Substitutions in a nanobody directed at a bacterial carrier domain-containing protein

The site on this bacterial carrier domain-containing protein mixes nonpolar side chains with many acidic ones, across helices and adjoining loops. A binder must cover the greasy surface without stripping water from charged groups that it cannot partner. The binder here is a 117-residue nanobody. Nothing has been assayed, and all structures and effects on binding are model predictions.

Target sequence: MTDKLEIVPERDVKEVLRRYITENFLSRAGLKGLDDTDSLMEKGIIDSTGVLELLGFIEEEFTIRVEDGEVIPDNLDSLQKLTTFIQRKLAHAGQ

Starting nanobody: QVQLVESGGGLVQAGGSLRLSCAASGITDILAAMAWYRQDPGKQRALVARIFVKGYTVYDDSVKGRFTISRDNAKNTVHLQMNSLKPEDTAVYYCNAFSAQLGAAYWGQGTQVTVSS

Backbone model:
């Protein structure tokens, strides 16, 4: 079975994202925890400059391309939204 | 054509160490993810460890602190350093890689690791 979703599991993507956000944004914001659905912008975890840092990270780490039209809160503004978005990009890789 | 070739398996006494290696050929682009899975007889393959391009890693809880995954992006190789081995670690270990450019995952042929008590 070579289902693309099974090969790069959602849990693994989420774990990497949680560690990255915790190490690079949560600590600098003075916050101790991150729920999967917390708004990153509304909680002050990531500002507009932080979005650019995040985009660079996910494009390199997951070898995906994020198009300008995809830079929207529905794709990026929580750990769960990011995870879902990246999984979609990975499932469509090589198209 | 993409091929993954594992090496480094074998027989070792409990408490010992092994280093598994996997080299990818037939692809020039960086592999988005490389991983080691294990398979016990009659069971599905299970993730042992995964490593992404910049080095973020995921481990199965049973191997944390004992196993270390690493990769050499220039050579498209992945390694698994297996320390403090236990008889429960006995399995066939498979190299796995995902190419975002090709939209496909690849598997090696497997290498046997046997840990004697």
């Amino acid at each position: 079975m070579t289902d693309k979703l099974e090969i790069v599991p959602e849990r693994d993507v989420k774990e990497v994202l949680r560690r990255y956000i915790t190490e690079n944004f949560l600590s600098r914001a003075g916050l101790k925890g991150l729920d999967d659905t917390d708004s990153l912008m509304e909680k002050g975890i990531i500002d507009s400059t932080g979005v650019l840092e995040l985009l660079g990270f996910i494009e390199e780490e997951f070898t995906i391309r994020v198009e300008d039209g995809e830079v929207i809160p529905d794709n990026l503004d929580s750990l769960q939204k990011l995870t879902t978005f990246i999984q979609r990009k990975l499932a469509h890789a090589g198209q | 054509q993409v091929q993954l070739v594992e090496s480094g398996g074998g027989l070792v006494q409990a408490g010992g160490s092994l280093r598994l290696s996997c080299a990818a050929s037939g692809i020039t682009d960086i592999l988005a993810a490389m991983a080691w899975y294990r398979q016990d007889p009659g069971k599905q393959r299970a993730l042992v460890a995964r490593i992404f391009v910049k080095g973020y890693t995921v481990y199965d809880d049973s191997v944390k602190g004992r196993f270390t995954i690493s990769r050499d992006n220039a050579k498209n190789t992945v390694h698994l350093q297996m320390n403090s081995l236990k008889p429960e670690d006995t399995a066939v270990y498979y190299c796995n890689a995902f190419s975002a450019q090709l939209g496909a995952a690849y598997w090696g042929q497997g290498t046997q690791v046997t840990v004697s008590s």

Numbering is sequential along each chain and follows no antibody scheme. Each step modifies the running best, initially the starting nanobody.

Step 1 makes F52Y+G55F in the second binding loop, CDR2. Binder Phe52 lies against target Val8, Val16, Glu61 and Phe62, while binder Gly55 grazes Glu61. If tested, the variant is predicted to finish far behind the running best. No reliable pose emerges. The mostly nonpolar pocket may reject a hydroxyl, or the loop may need its glycine.

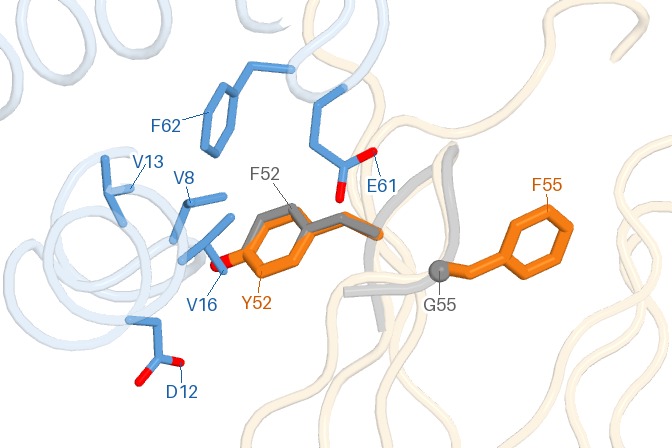
F52Y+G55F overlaid on the earlier pose, with old side chains gray, new ones orange, and target residues, including Val8, Val16, Glu61 and Phe62, blue. The close-ups each come from a single predicted structure, whose polar contacts are dashed; the discussion ignores those that don't recur across predictions.

Step 2 makes K54D+Y56K in CDR2. Binder Lys54 forms a salt bridge with target Glu60. Binder Tyr56 rests on target Val16, Arg19, Tyr20, Phe57 and Glu61 and hydrogen-bonds to Glu23. In the model, the pair seems unfavorable to binding. Its placement is uncertain, but aspartate plausibly repels the glutamates, and lysine lacks the ring's broad face.

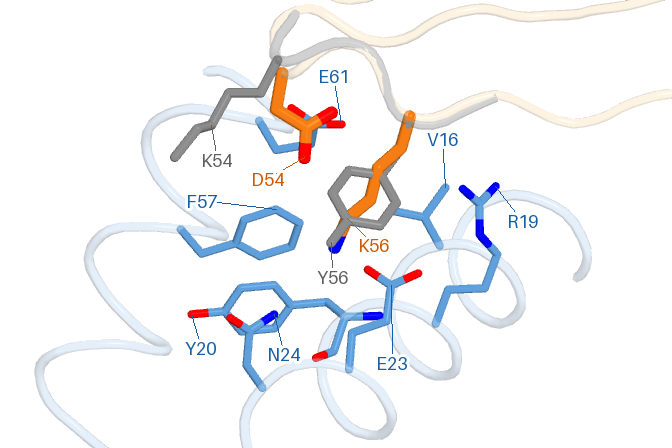
K54D+Y56K overlaid on the earlier pose near target Tyr20, Glu23, Phe57 and Glu61.

Step 3 makes F98I+G103P in CDR3. Binder Phe98 contacts target Ile7 and Val8, and binder Gly103 brushes target Ala93 and Gly94. The prediction classes the pair as strongly affinity-reducing. Without a dependable pose, lost aromatic packing and a backbone constrained by proline both remain possible causes.

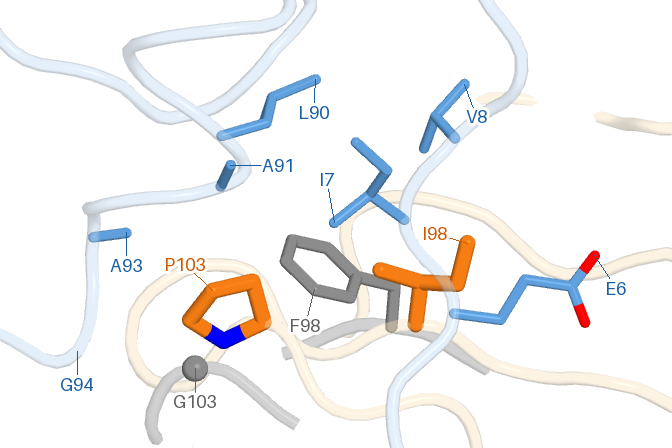
F98I+G103P near target Ile7, Val8, Ala93 and Gly94.

Step 4 makes Y56A+A105D. Binder Tyr56 spans the target patch around Tyr20 and Phe57, whereas Ala105 in CDR3 has no persistent partner. This set is computed to underperform the running best by a wide margin. The model finds no settled arrangement, probably because the ring is gone, although the added charge may contribute.

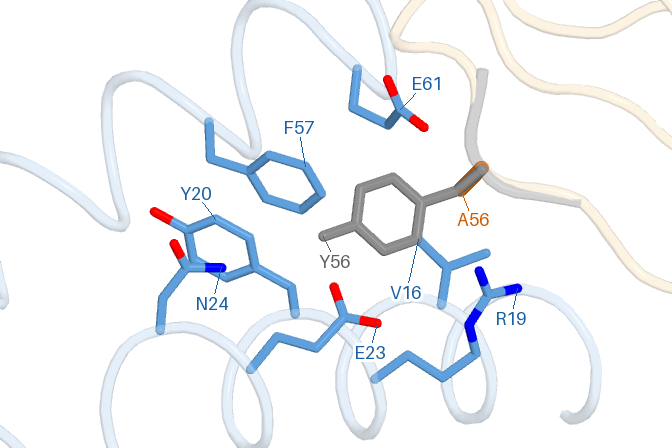
Y56A overlaid on the earlier pose near target Val16, Arg19, Tyr20 and Phe57.

Step 5 makes I30Q+R50H. Ile30 in CDR1 skims target Thr63, and Arg50 in CDR2 forms a salt bridge with target Asp12. In brief, predicted binding is far worse. The geometry is unresolved, but histidine, shorter and mostly uncharged, is unlikely to preserve that bridge.

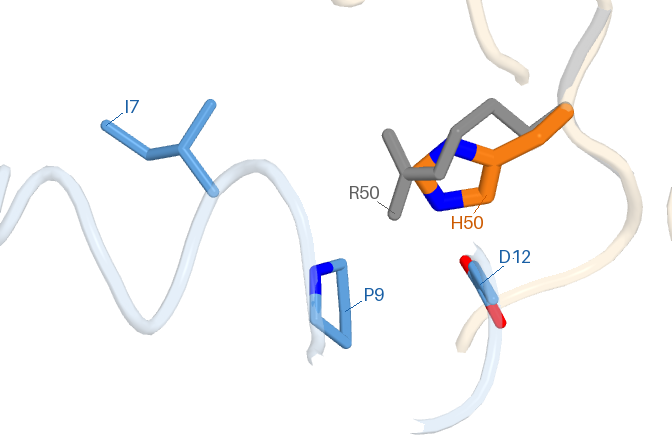
R50H overlaid on the earlier pose near target Ile7, Pro9 and Asp12.

Step 6 makes F52V+V53S+V58T in CDR2. Binder Phe52 occupies its pocket, Val53 meets target Glu61, and binder Val58 meets target Asp12 and Glu15. The variant is expected to bind much less tightly than the running best. It cannot be placed with confidence, perhaps because all three substitutions remove nonpolar surface.

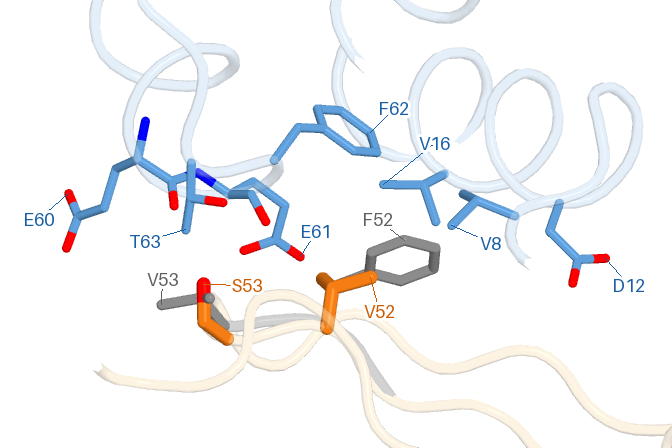
F52V+V53S overlaid on the earlier pose near target Val8, Val16, Glu61 and Phe62.

Step 7 makes F98Y+G103A, still in the starting nanobody. Binder Phe98 sits on target Ile7 and Val8, with binder Gly103 just reaching target Ala93 and Gly94. In a test, the pair is predicted to come out ahead, and it becomes the running best. Tyr98 keeps the old contacts, adds target Glu6 and Leu90, and hydrogen-bonds to the Leu90 backbone. Binder Ala103 makes only light contact, while binder Gln101 gains a hydrogen bond to the target Thr63 backbone. A hydroxyl with a ready partner is a likely contributor, though neither substitution is tried alone.

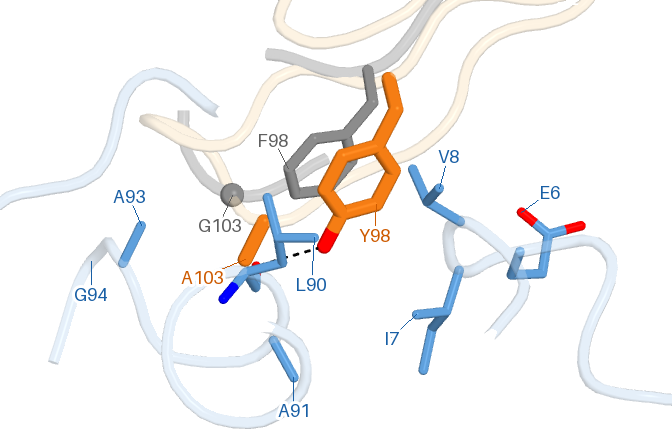
F98Y+G103A near target Glu6, Ile7, Val8, Leu90 and Ala93.

Step 8 makes L31P+V53A+K54R. Leu31 in CDR1 has no stable contact, binder Val53 leans on target Glu61, and binder Lys54 pairs with target Glu60. The combination appears favorable to modelled binding and is carried forward. Arg54 retains the salt bridge, and Pro31 grazes target Thr63. Binder Ala53 and Gly55 gain backbone hydrogen bonds to target Glu61, while binder Ala32 shifts from target Thr63 to Phe62. The smaller alanine may let CDR2 settle closer, but the three effects are not separated.

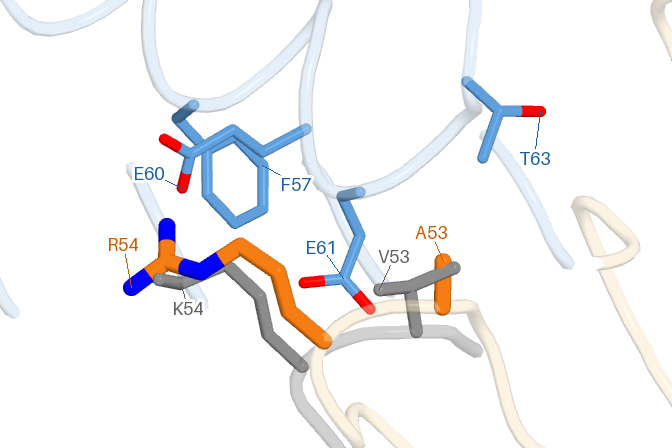
V53A+K54R near target Phe57, Glu60, Glu61 and Thr63.

Step 9 makes Q101G+L102S+A103V in CDR3. Here binder Gln101 lightly touches target Ala93 and Gly94, binder Leu102 has no regular partner, and Ala103 rests on target Ala91. The set is classed as affinity-reducing by prediction and is dropped. Val103 reaches target Ala91, His92 and Ala93, and binder Gly101 still brushes Ala93. These contacts do not explain the decline, although glycine might loosen the loop.

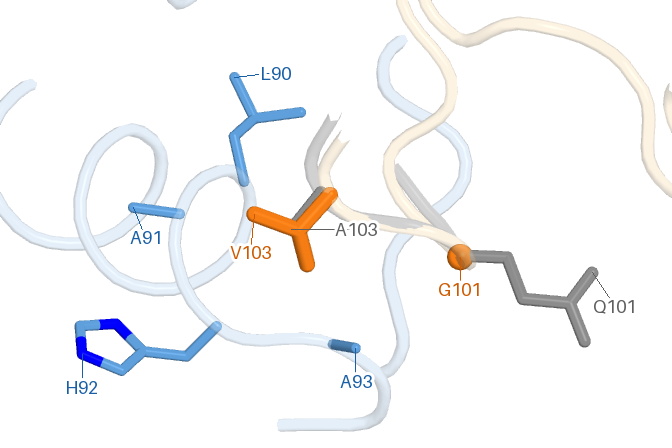
Q101G+A103V near target Leu90, Ala91, His92 and Ala93.

Step 10 makes F52Y+R54M. Binder Phe52 now touches target Asp12 as well as its earlier partners, and binder Arg54 bridges to target Glu60. The pair's computed standing is far below the running best. No trustworthy pose results. Methionine forfeits the charge, and the echo of step 1 suggests that the pocket tolerates a hydroxyl poorly.

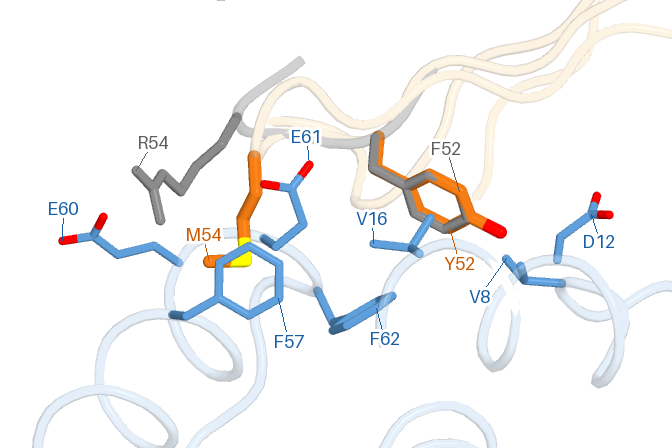
F52Y+R54M overlaid on the earlier pose near target Val8, Val16, Glu60 and Phe62.

Step 11 makes F52H+R54Y, again replacing the binder's pocket ring and its partner for target Glu60. Put simply, the prediction is far worse. The binding mode is undetermined, but polar histidine probably suits the pocket poorly, and tyrosine offers no positive charge.

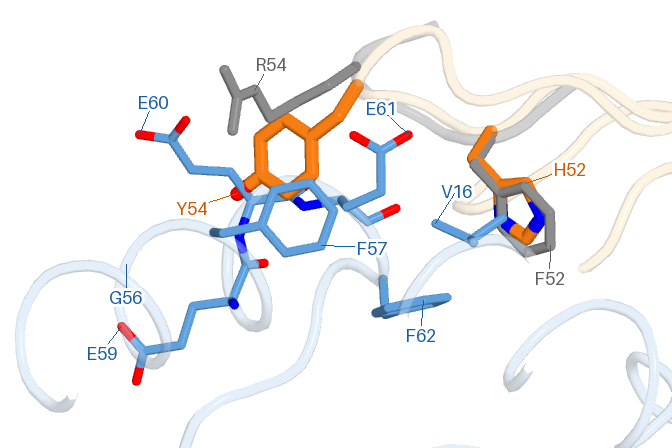
F52H+R54Y overlaid on the earlier pose near target Val16, Glu60, Glu61 and Phe62.

Step 12 makes Y56L+A103L. Binder Tyr56 combines broad packing with a hydrogen bond to target Glu23, and binder Ala103 contacts target Ala91. The variant is expected to hold the target far more weakly than the running best. No convincing complex forms in the model. Hydrophobicity alone may not replace tyrosine, or the larger residue may crowd CDR3.

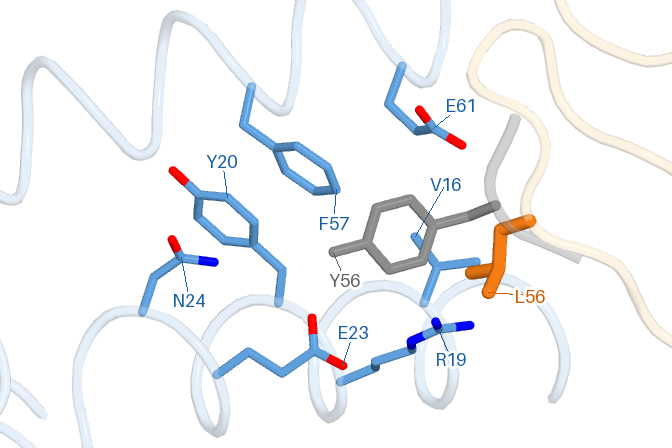
Y56L near target Val16, Arg19, Tyr20, Glu23 and Phe57.

Step 13 makes R50K+F52I+Y56Q. Binder Arg50 lies along target Val8 and Pro9 while bridging to Asp12, and both CDR2 rings contact target Val16 and Glu61. If assayed, this variant is predicted to trail the running best by far. Its pose is unreliable. Lysine preserves the charge, but losing both rings probably removes the core of the interface.

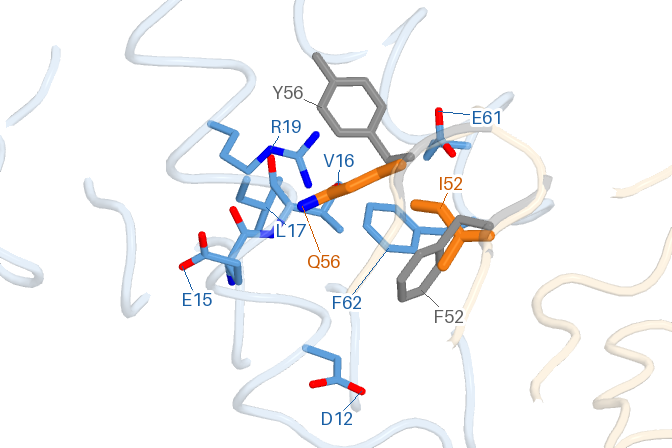
F52I+Y56Q overlaid on the earlier pose near target Val16, Arg19, Glu61 and Phe62.

Step 14 makes R54K+S99D. Binder Arg54 contacts target Glu60 and Glu61, forming a salt bridge with the former, while Ser99 in CDR3 has no lasting contact. The pair seems to favor predicted binding and joins the running best. Lys54 keeps the packing and the backbone hydrogen bond to target Glu61 but lacks the salt bridge, and binder Asp99 finds no steady partner. The contacts leave the gain unexplained.

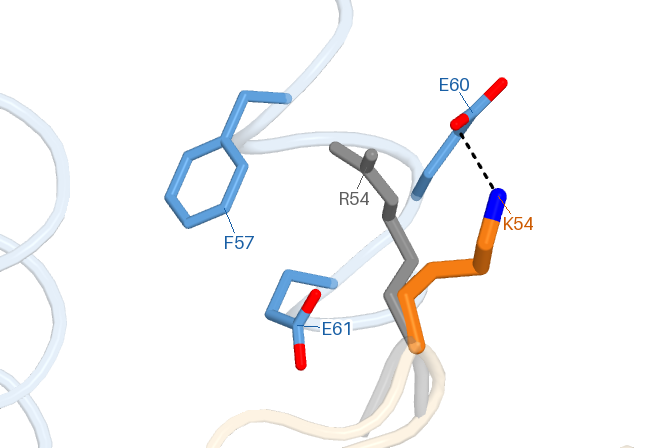
R54K near target Phe57, Glu60 and Glu61.

Step 15 makes P31L+K54L+Q101P. Binder Pro31 skims target Thr63, binder Lys54 lies against target Glu60 and Glu61, and binder Gln101 hydrogen-bonds to the Thr63 backbone. The computed effect is affinity-reducing, so the set is discarded. Leu31 still skims Thr63, Leu54 adds target Phe57, and binder Pro101 forms a backbone hydrogen bond with target Gly94. A backbone bond to target Glu61 is gained at binder Ala53 and lost at Gly55. The added packing may not repay the loss of lysine's charge and glutamine's hydrogen bond.

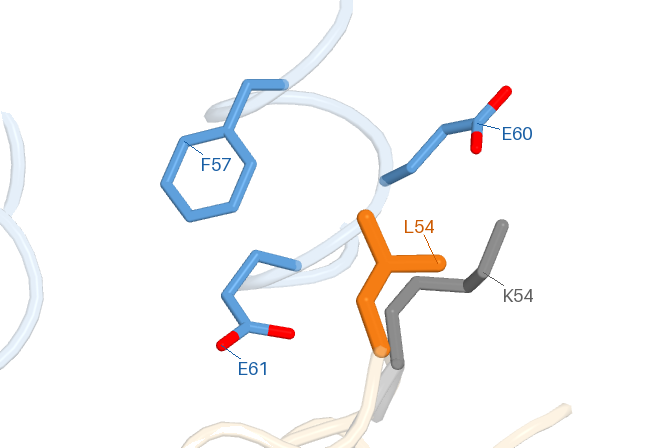
K54L near target Phe57, Glu60 and Glu61.

Step 16 makes F52L+Y56N. Binder Phe52 sits among target Val8, Val16 and Phe62, and binder Tyr56 beside target Tyr20, Glu23 and Phe57. The variant is predicted to bind far less tightly than the running best. No credible pose is found, and the smaller side chains probably cannot fill the space the rings vacate.

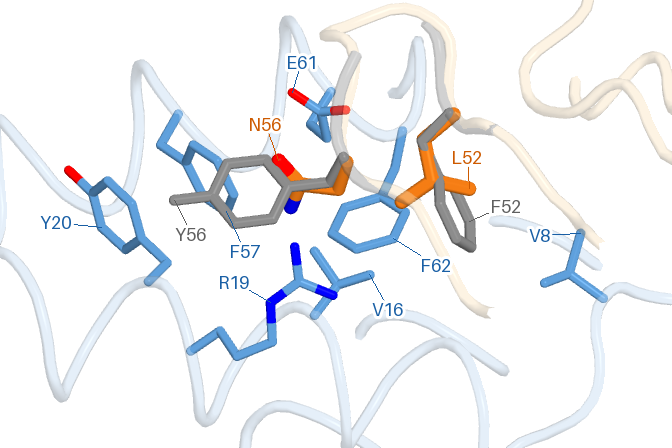
F52L+Y56N overlaid on the earlier pose near target Val8, Val16, Tyr20, Phe57 and Phe62.

The overall best is the design from step 14, which carries L31P+V53A+F98Y+S99D+G103A, with Lys54 restored. It has a confidently modelled interface and is predicted to be far better than the start.

Final sequence: QVQLVESGGGLVQAGGSLRLSCAASGITDIPAAMAWYRQDPGKQRALVARIFAKGYTVYDDSVKGRFTISRDNAKNTVHLQMNSLKPEDTAVYYCNAYDAQLAAAYWGQGTQVTVSS

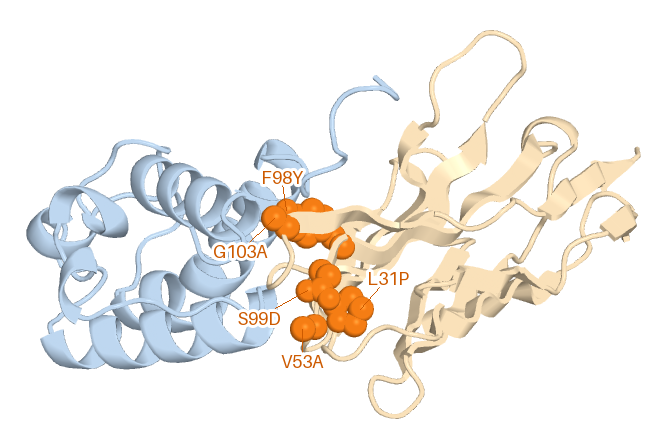
The whole final complex, with the target pale blue, the binder pale orange, and side chains that differ from the start as orange spheres.

The predictions favor an interface centered on CDR2, with phenylalanine at 52 in the target's nonpolar pocket, tyrosine at 56 packing broadly and reaching target Glu23, and arginine at 50 paired with target Asp12. The preferred designs keep lysine or arginine at 54 beside the target glutamates and a small residue at 53. In CDR3 they have tyrosine at 98 and glutamine at 101, both bonding to target backbone, and alanine at 103.

The predictions disfavor every variant that replaces binder Arg50, Phe52 or Tyr56, removes the positive charge at 54, or puts something larger than alanine at 103. Because substitutions always come in groups, these preferences are inferences about individual positions, best supported at 52 and 56.